Side-chain swaps in a minibinder against a Eubacteriales cytoplasmic protein

An exposed strand edge offers a binder backbone hydrogen bonds, but water can supply those too, so the flanking side chains must also suit their surroundings. On this target, a cytoplasmic protein from Eubacteriales, such an edge ran between a largely nonpolar helical surface and a sheet face bearing charged residues and a tryptophan. All structures and effects on binding described here were computed with a model, and none was measured.

Target sequence: MADLENMAFLKLRPVSDTRLTEQVTPLLCPGEKIVQQYQGIRDGVLFTDRRIIAVNTQGFTGRKKAFVAMPYSRIQAYSIESAGVIDFDSEVRIWLAGLGMATFELVAGADIFALARLIGSGVPT

Starting binder, 63 residues: MKYKYLIIGILNPDSPFTKKQLDEIFELIKEALKLKIEGKAKIKIFPSDDGKYFYLIEERIEE

This is the structural model for those sequences.
């Protein structure tokens, strides 16, 4: 199930290392680097140098997880709404061809121009 | 959410959007332009560093 229309990732705070990082590390490609990561209560998102990896935890116990990879090269458009440039709450929307839109709510998030540049780095040459 | 900045990036303009996706993106752009027309926002459009795509930045005018 890869329908992004039903996925919203809420109250994500910037973190440097998490249990979600450990769960995602085996899924990374050789040489793939995590650039930024954010974690909420049930959800997580990692921005790597190649893609966005989102994790949604099903149920209160965390027994089931959904992993969605969103390569920057497949992103058609994005939007970022923010109360300021750096360390403000932000909302990031990602449109992927054939998969719909994903929404990420970042609390006390990163530099919005740095995020814009990272997402834009996947444009095909 | 009450925002001061909105960034919209259009990264693959030749990619096939579904009608639903295109409608969603256009509605977001229309809302931004409405604020500009009402004198409630400034809008800048400029290319990426490598010139391969464009993005729109909207800054709301605070009272």
């Amino acid at each position: 199930m890869a329908d992004l229309e039903n996925m919203a990732f809420l109250k994500l705070r910037p973190v440097s290392d998490t249990r979600l990082t450990e769960q995602v590390t085996p899924l990374l490609c050789p040489g793939e680097k995590i650039v930024q990561q954010y974690q909420g209560i049930r959800d997580g998102v990692l921005f790597t140098d190649r893609r966005i990896i989102a994790v949604n935890t099903q149920g209160f116990t965390g027994r089931k997880k959904a992993f969605v990879a969103m390569p920057y090269s497949r992103i058609q458009a994005y939007s970022i709404e923010s109360a300021g440039v750096i360390d403000f709450d932000s909302e990031v929307r990602i449109w992927l061809a054939g998969l719909g839109m994903a929404t990420f709510e970042l609390v006390a998030g990163a530099d919005i121009f740095a995020l814009a540049r990272l997402i834009g780095s996947g444009v095909p040459t | 959410m009450k925002y001061k900045y909105l960034i919209i990036g259009i990264l693959n303009p030749d990619s096939p959007f579904t009608k639903k996706q295109l409608d969603e993106i256009f509605e977001l752009i229309k809302e931004a332009l409405k604020l500009k027309i009402e004198g409630k926002a400034k809008i800048k459009i400029f290319p990426s560093d490598d010139g391969k795509y464009f993005y729109l930045i909207e800054e709301r005018i605070e009272e």

The binder's first strand and the following loop paired with target residues Q76 to S82, while its first helix lay over target W95. Each step applied one or two swaps to the reference, meaning the best design so far, and was compared with it.

In step 1, L6K+Y55F left predicted binding about unchanged, and the starting design remained the reference. On the binder's first strand, K6 rested against target E81 as leucine had, without forming a salt bridge. On its third strand, Y55 had only grazed target Y78, and phenylalanine made no lasting contact.

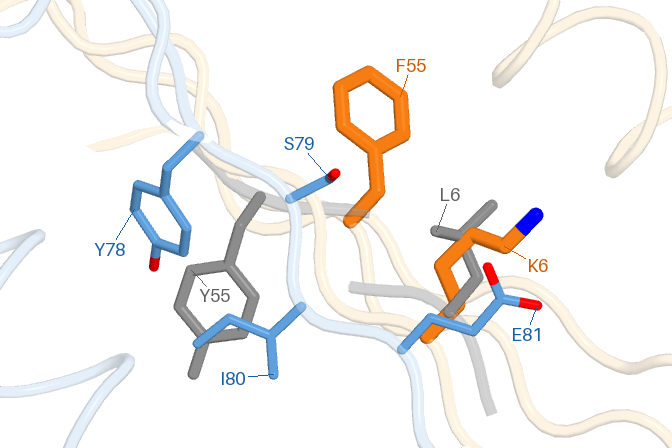
L6K+Y55F near target Y78, S79, I80 and E81, with old side chains in gray, new ones in orange and target residues in blue. Dashes in these pictures mark polar contacts in a single prediction; only those that persist from model to model count as bonds in the text.

Step 2, K20R+Q21L, was predicted to diminish binding and was not kept. In the binder's first helix, K20 had formed a salt bridge with target E5, and Q21 had leaned on target W95. The variant could not be placed reliably, so its contacts offered no explanation.

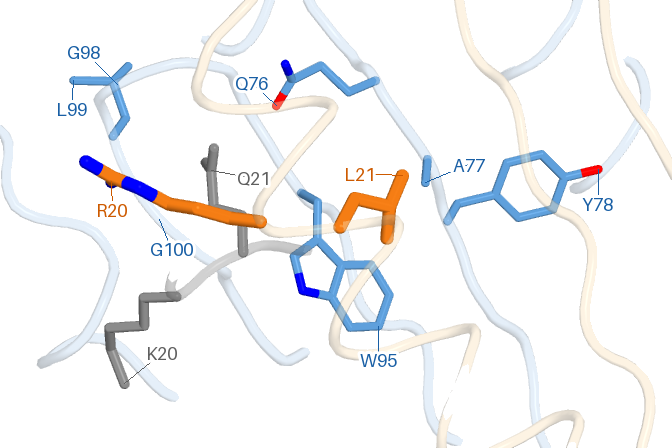
K20R+Q21L laid onto the earlier design's pose, near target Q76, A77, Y78 and W95.

With I7H+Q21E in step 3, predicted binding was sharply reduced. Binder I7 had pointed from the pairing strand into a nonpolar patch of target Y78, I112, F113 and A116. Polar histidine probably suited that patch poorly, although the docking was uncertain and the helix swap at 21 was present too.

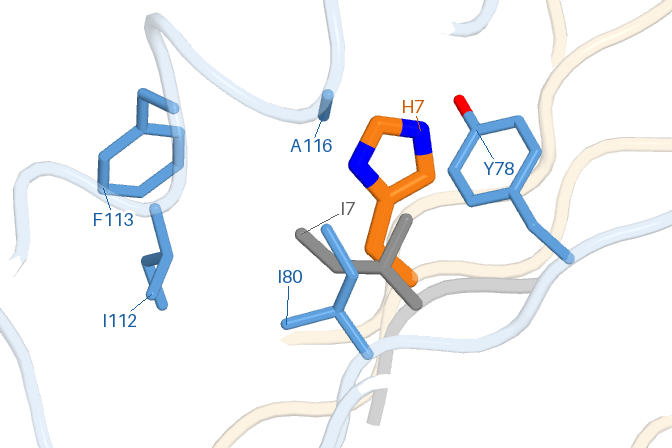
I7H beside target Y78, I80, I112, F113 and A116.

L6R alone, in step 4, was predicted to boost binding and became the reference. Arginine retained leucine's packing against target E81 and added a salt bridge to it. That pairing apparently outweighed any repulsion from the nearby positive charge of target R93.

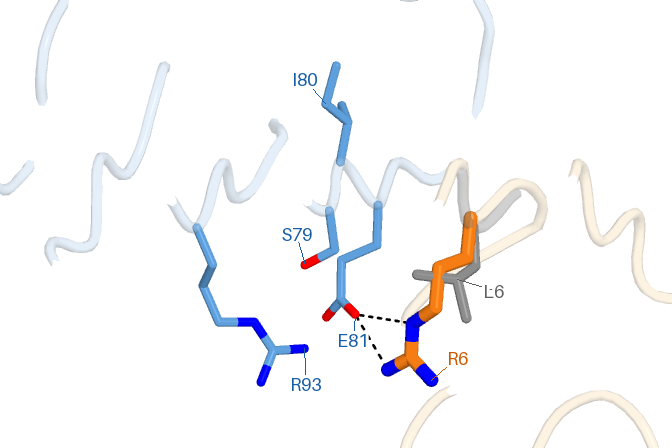
L6R with target S79, I80, E81 and R93.

Step 5 introduced I8K+L11W, which made the design far less likely to bind, by the model. Binder I8 had only brushed target Y78 and S79, whereas L11, in the loop after the strand, had nestled among target I75, Y78 and V123. No dependable complex emerged. Tryptophan may have been too bulky for that hollow, but the lysine could also have contributed.

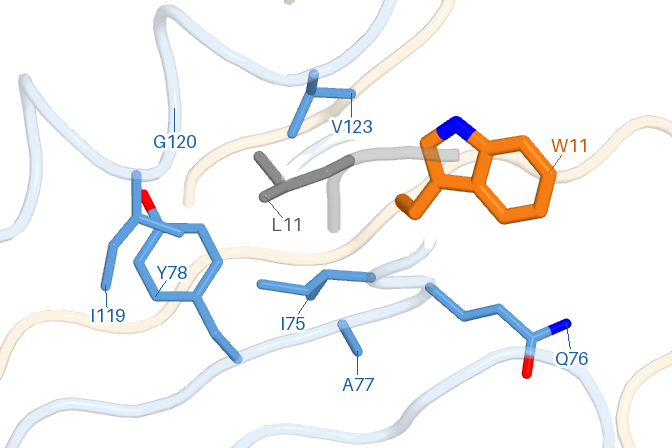
L11W among target I75, Q76, Y78, I119, G120 and V123.

Predicted binding fell steeply with K4P+E24T in step 6, and the binder's position became uncertain. Binder K4 had shared a backbone hydrogen bond with target S82, and E24, on the helix, had hydrogen-bonded to target W95. Proline lacks an amide hydrogen and distorts strands, while threonine has less reach than glutamate, so either swap could have been costly.

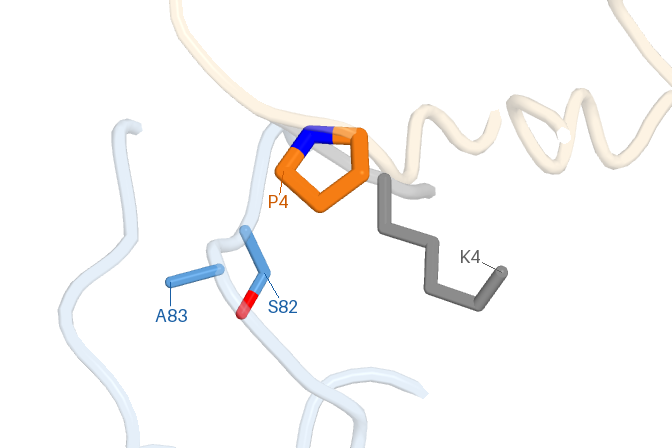
K4P next to target S82 and A83.

In step 7, R6W+G9I was predicted to diminish binding greatly. Tryptophan could not replace the salt bridge from binder R6 to target E81. Isoleucine added branched bulk where binder G9 had paired its backbone with target Y78, possibly crowding the strands apart. With no trustworthy pose, both explanations remained conjecture.

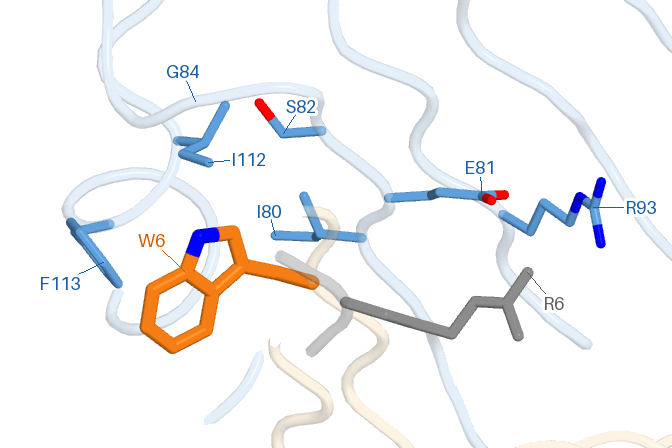
R6W with target I80, E81, S82 and R93.

The single swap L28S in step 8 reduced predicted binding. Leucine on the binder's helix had packed against target W95, whereas serine merely skimmed target R93. A small polar group presumably left the indole ring less well covered, and the L6R design stayed the reference.

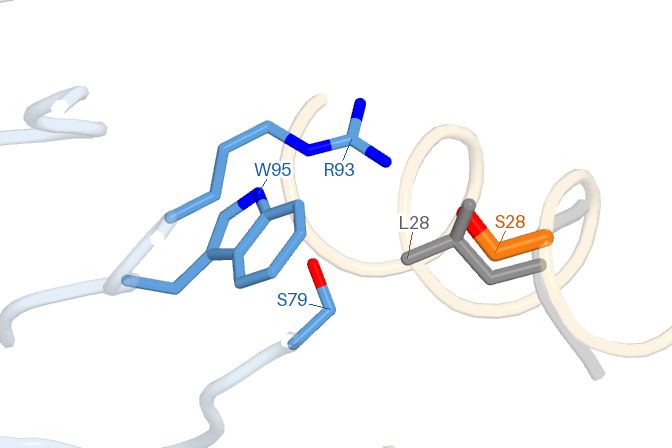
L28S near target S79, R93 and W95.

Step 9, L11E+N12L, left the design much less likely to bind, by the model. Both binder loop residues had made backbone hydrogen bonds with target Q76, and L11 had also packed against target I75, Y78 and V123. Burying a carboxylate there would be expensive, a plausible cause, though the swaps were not separated and no clear binding mode was found.

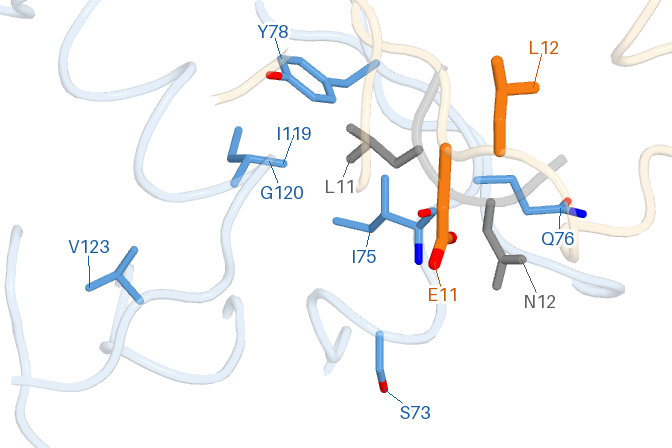
L11E+N12L beside target S73, I75, Q76, Y78 and V123.

For G9A+N12K in step 10, predicted binding was improved, and both swaps entered the reference. Binder A9 kept the backbone bond to target Y78 and added packing against it, suggesting room for a methyl group. Binder K12 kept the backbone bond to target Q76, lay along target R74, I75 and Q76, and hydrogen-bonded to the backbone of target S73. Elsewhere, binder S15 gained a hydrogen bond to target Q76, and binder K52 reached target T125. Neither swap could be credited alone.

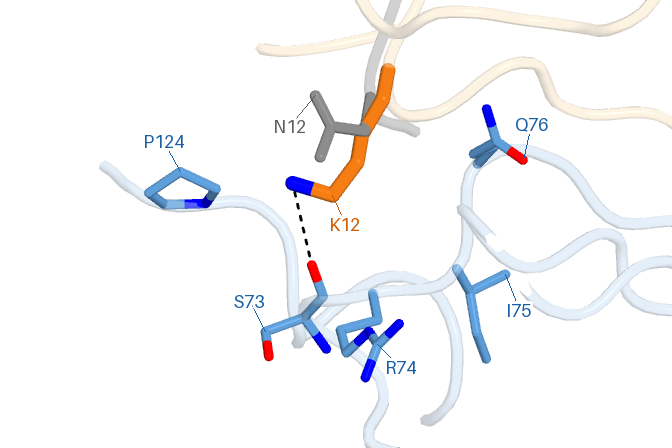
N12K with target S73, R74, I75, Q76 and P124.

R6K+Q21E, in step 11, had no appreciable effect on predicted binding and was not adopted. This time binder K6 did form the salt bridge with target E81, so lysine seemed able to stand in for arginine here. Binder E21 lost the hydrogen bond that glutamine had made to target Q76 but still touched target W95. Its tolerance here pointed toward I7H as the likelier problem in step 3.

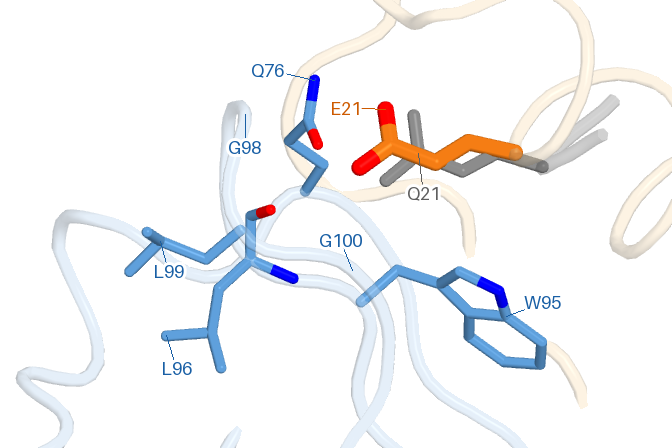
Q21E near target Q76, W95, L96 and L99.

After K12S+Q21L in step 12, the design was about as likely to bind as before, by the model, so the reference stood. Serine at binder position 12 held none of lysine's contacts steadily, while binder L21 packed against target Q76 and W95 without glutamine's hydrogen bond. Either the lysine contacts were dispensable or the leucine compensated for their loss.

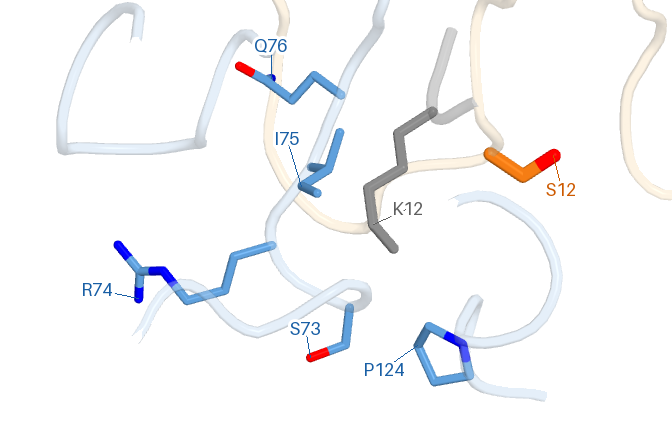
K12S beside target S73, R74, I75 and Q76.

Step 13 tested L11Q alone, and predicted binding was greatly reduced. Glutamine preserved the backbone bond and packing with target Q76 but lost leucine's contacts with target I75, Y78, G120 and V123. Neighbouring binder K12 also let go of target S73, R74 and I75, and new contacts from binder F17 and Y53 did not make up the loss. Together with the tryptophan and glutamate variants, this suggested that the hollow preferred a medium-sized nonpolar side chain.

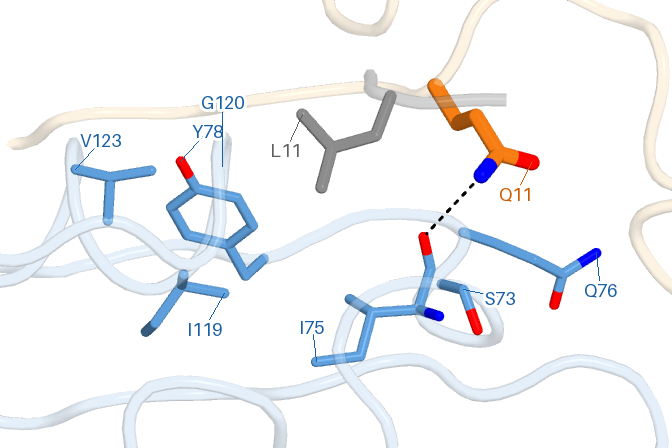
L11Q among target I75, Q76, Y78, G120 and V123.

I25F, in step 14, was predicted to diminish binding and was set aside. Phenylalanine on the binder's helix touched target A77 and W95, just as isoleucine had. The contacts did not explain the decline, though the larger, rigid ring may have fitted less comfortably.

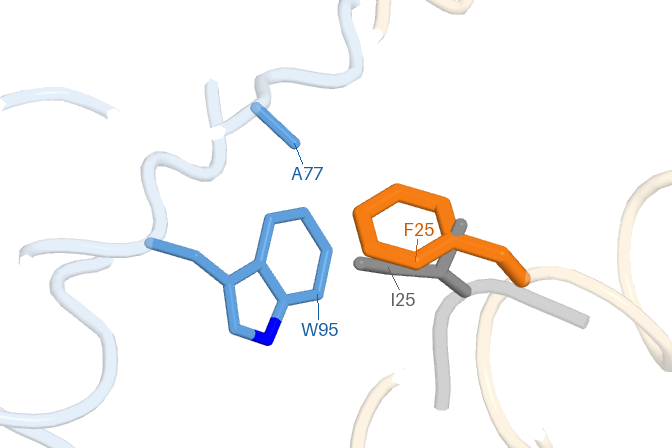
I25F against target A77 and W95.

Step 15 combined D14N+Q21A, which was predicted to boost binding and became the reference. Binder loop position 14 had no persistent target contact before or after. On the helix, A21 gave up the hydrogen bond to target Q76 and only grazed target W95. New contacts therefore did not account for the gain. Removing a negative charge or adding helix-favoring alanine might have helped indirectly.

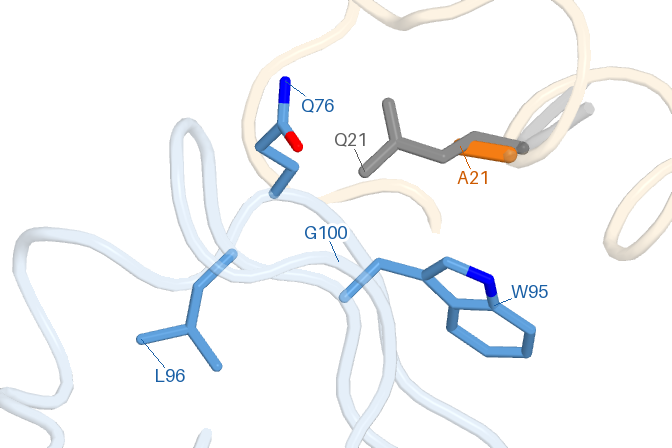
Q21A near target Q76, W95, L96 and G100.

With Y3H+K12R in step 16, predicted binding was reduced. Near the binder's N terminus, H3 contacted target E81 and S82 as tyrosine had. Binder R12 added hydrogen bonds to the backbone of target I75 and G122 but stopped packing against target R74 and I75, and binder K52 lost its packing on target V123 and T125. The lost packing may have outweighed the extra bonds, though a cost from histidine could not be excluded.

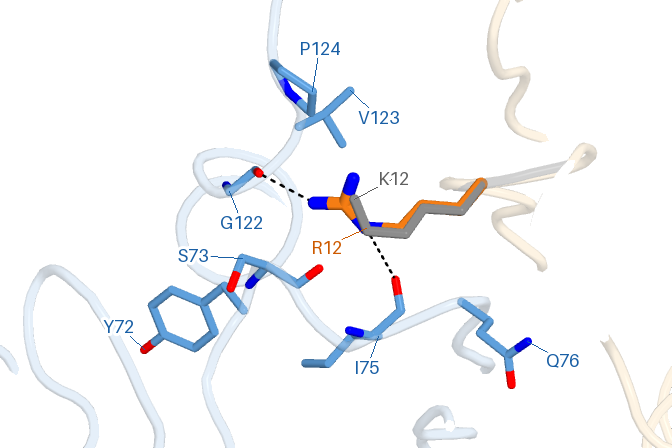
K12R with target S73, I75, Q76, G122 and V123.

In step 17, Y5R was predicted to diminish binding severely. Arginine on the binder's first strand kept the backbone bond to target S82 but lost tyrosine's packing against target G84, V85 and I112. Binder M1 also came away from target S82, D89 and S90. A flexible, charged chain appeared to be a poor substitute for a ring on this nonpolar surface.

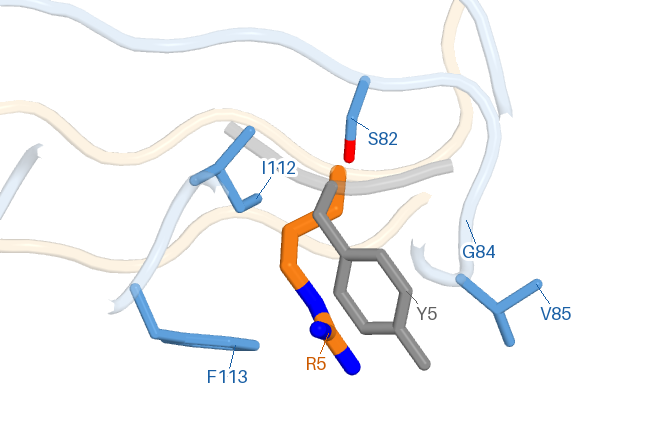
Y5R beside target S82, G84, V85, I112 and F113.

The best design overall was that of step 15, carrying L6R+G9A+N12K+D14N+Q21A. Its predicted binding was greatly improved over the start, and its interface was modelled with confidence.

Final binder: MKYKYRIIAILKPNSPFTKKALDEIFELIKEALKLKIEGKAKIKIFPSDDGKYFYLIEERIEE

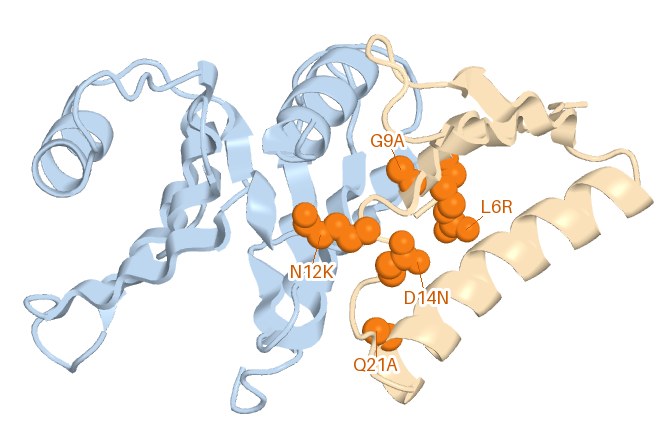
The final complex, with the target in pale blue, the binder in pale orange and side chains that differ from the start as orange spheres.

Overall, the predictions favored a binder whose backbone paired with target S82, I80, Y78 and Q76, with nonpolar side chains filling the surface alongside. These were aromatic Y5 against target V85 and I112, aliphatic I7 against target I112, F113 and A116, and L11 among target I75, Y78 and V123. On the strand's other face, the model favored a long positive side chain at binder position 6 that could bridge to target E81. Around target W95 it preferred binder I25 to phenylalanine and L28 to serine. Small A9, K12, N14 and A21 belonged to favored pairs of binder swaps, although positions 12 and 21 also accepted other residues in some combinations.

The clearest things to avoid, by the model, were arginine in place of the ring at binder position 5 and a polar side chain at 11, both of which cost heavily even with their backbone bonds intact. Paired swaps also cautioned, less directly, against proline at 4, histidine at 7, and added bulk at 9 or 11.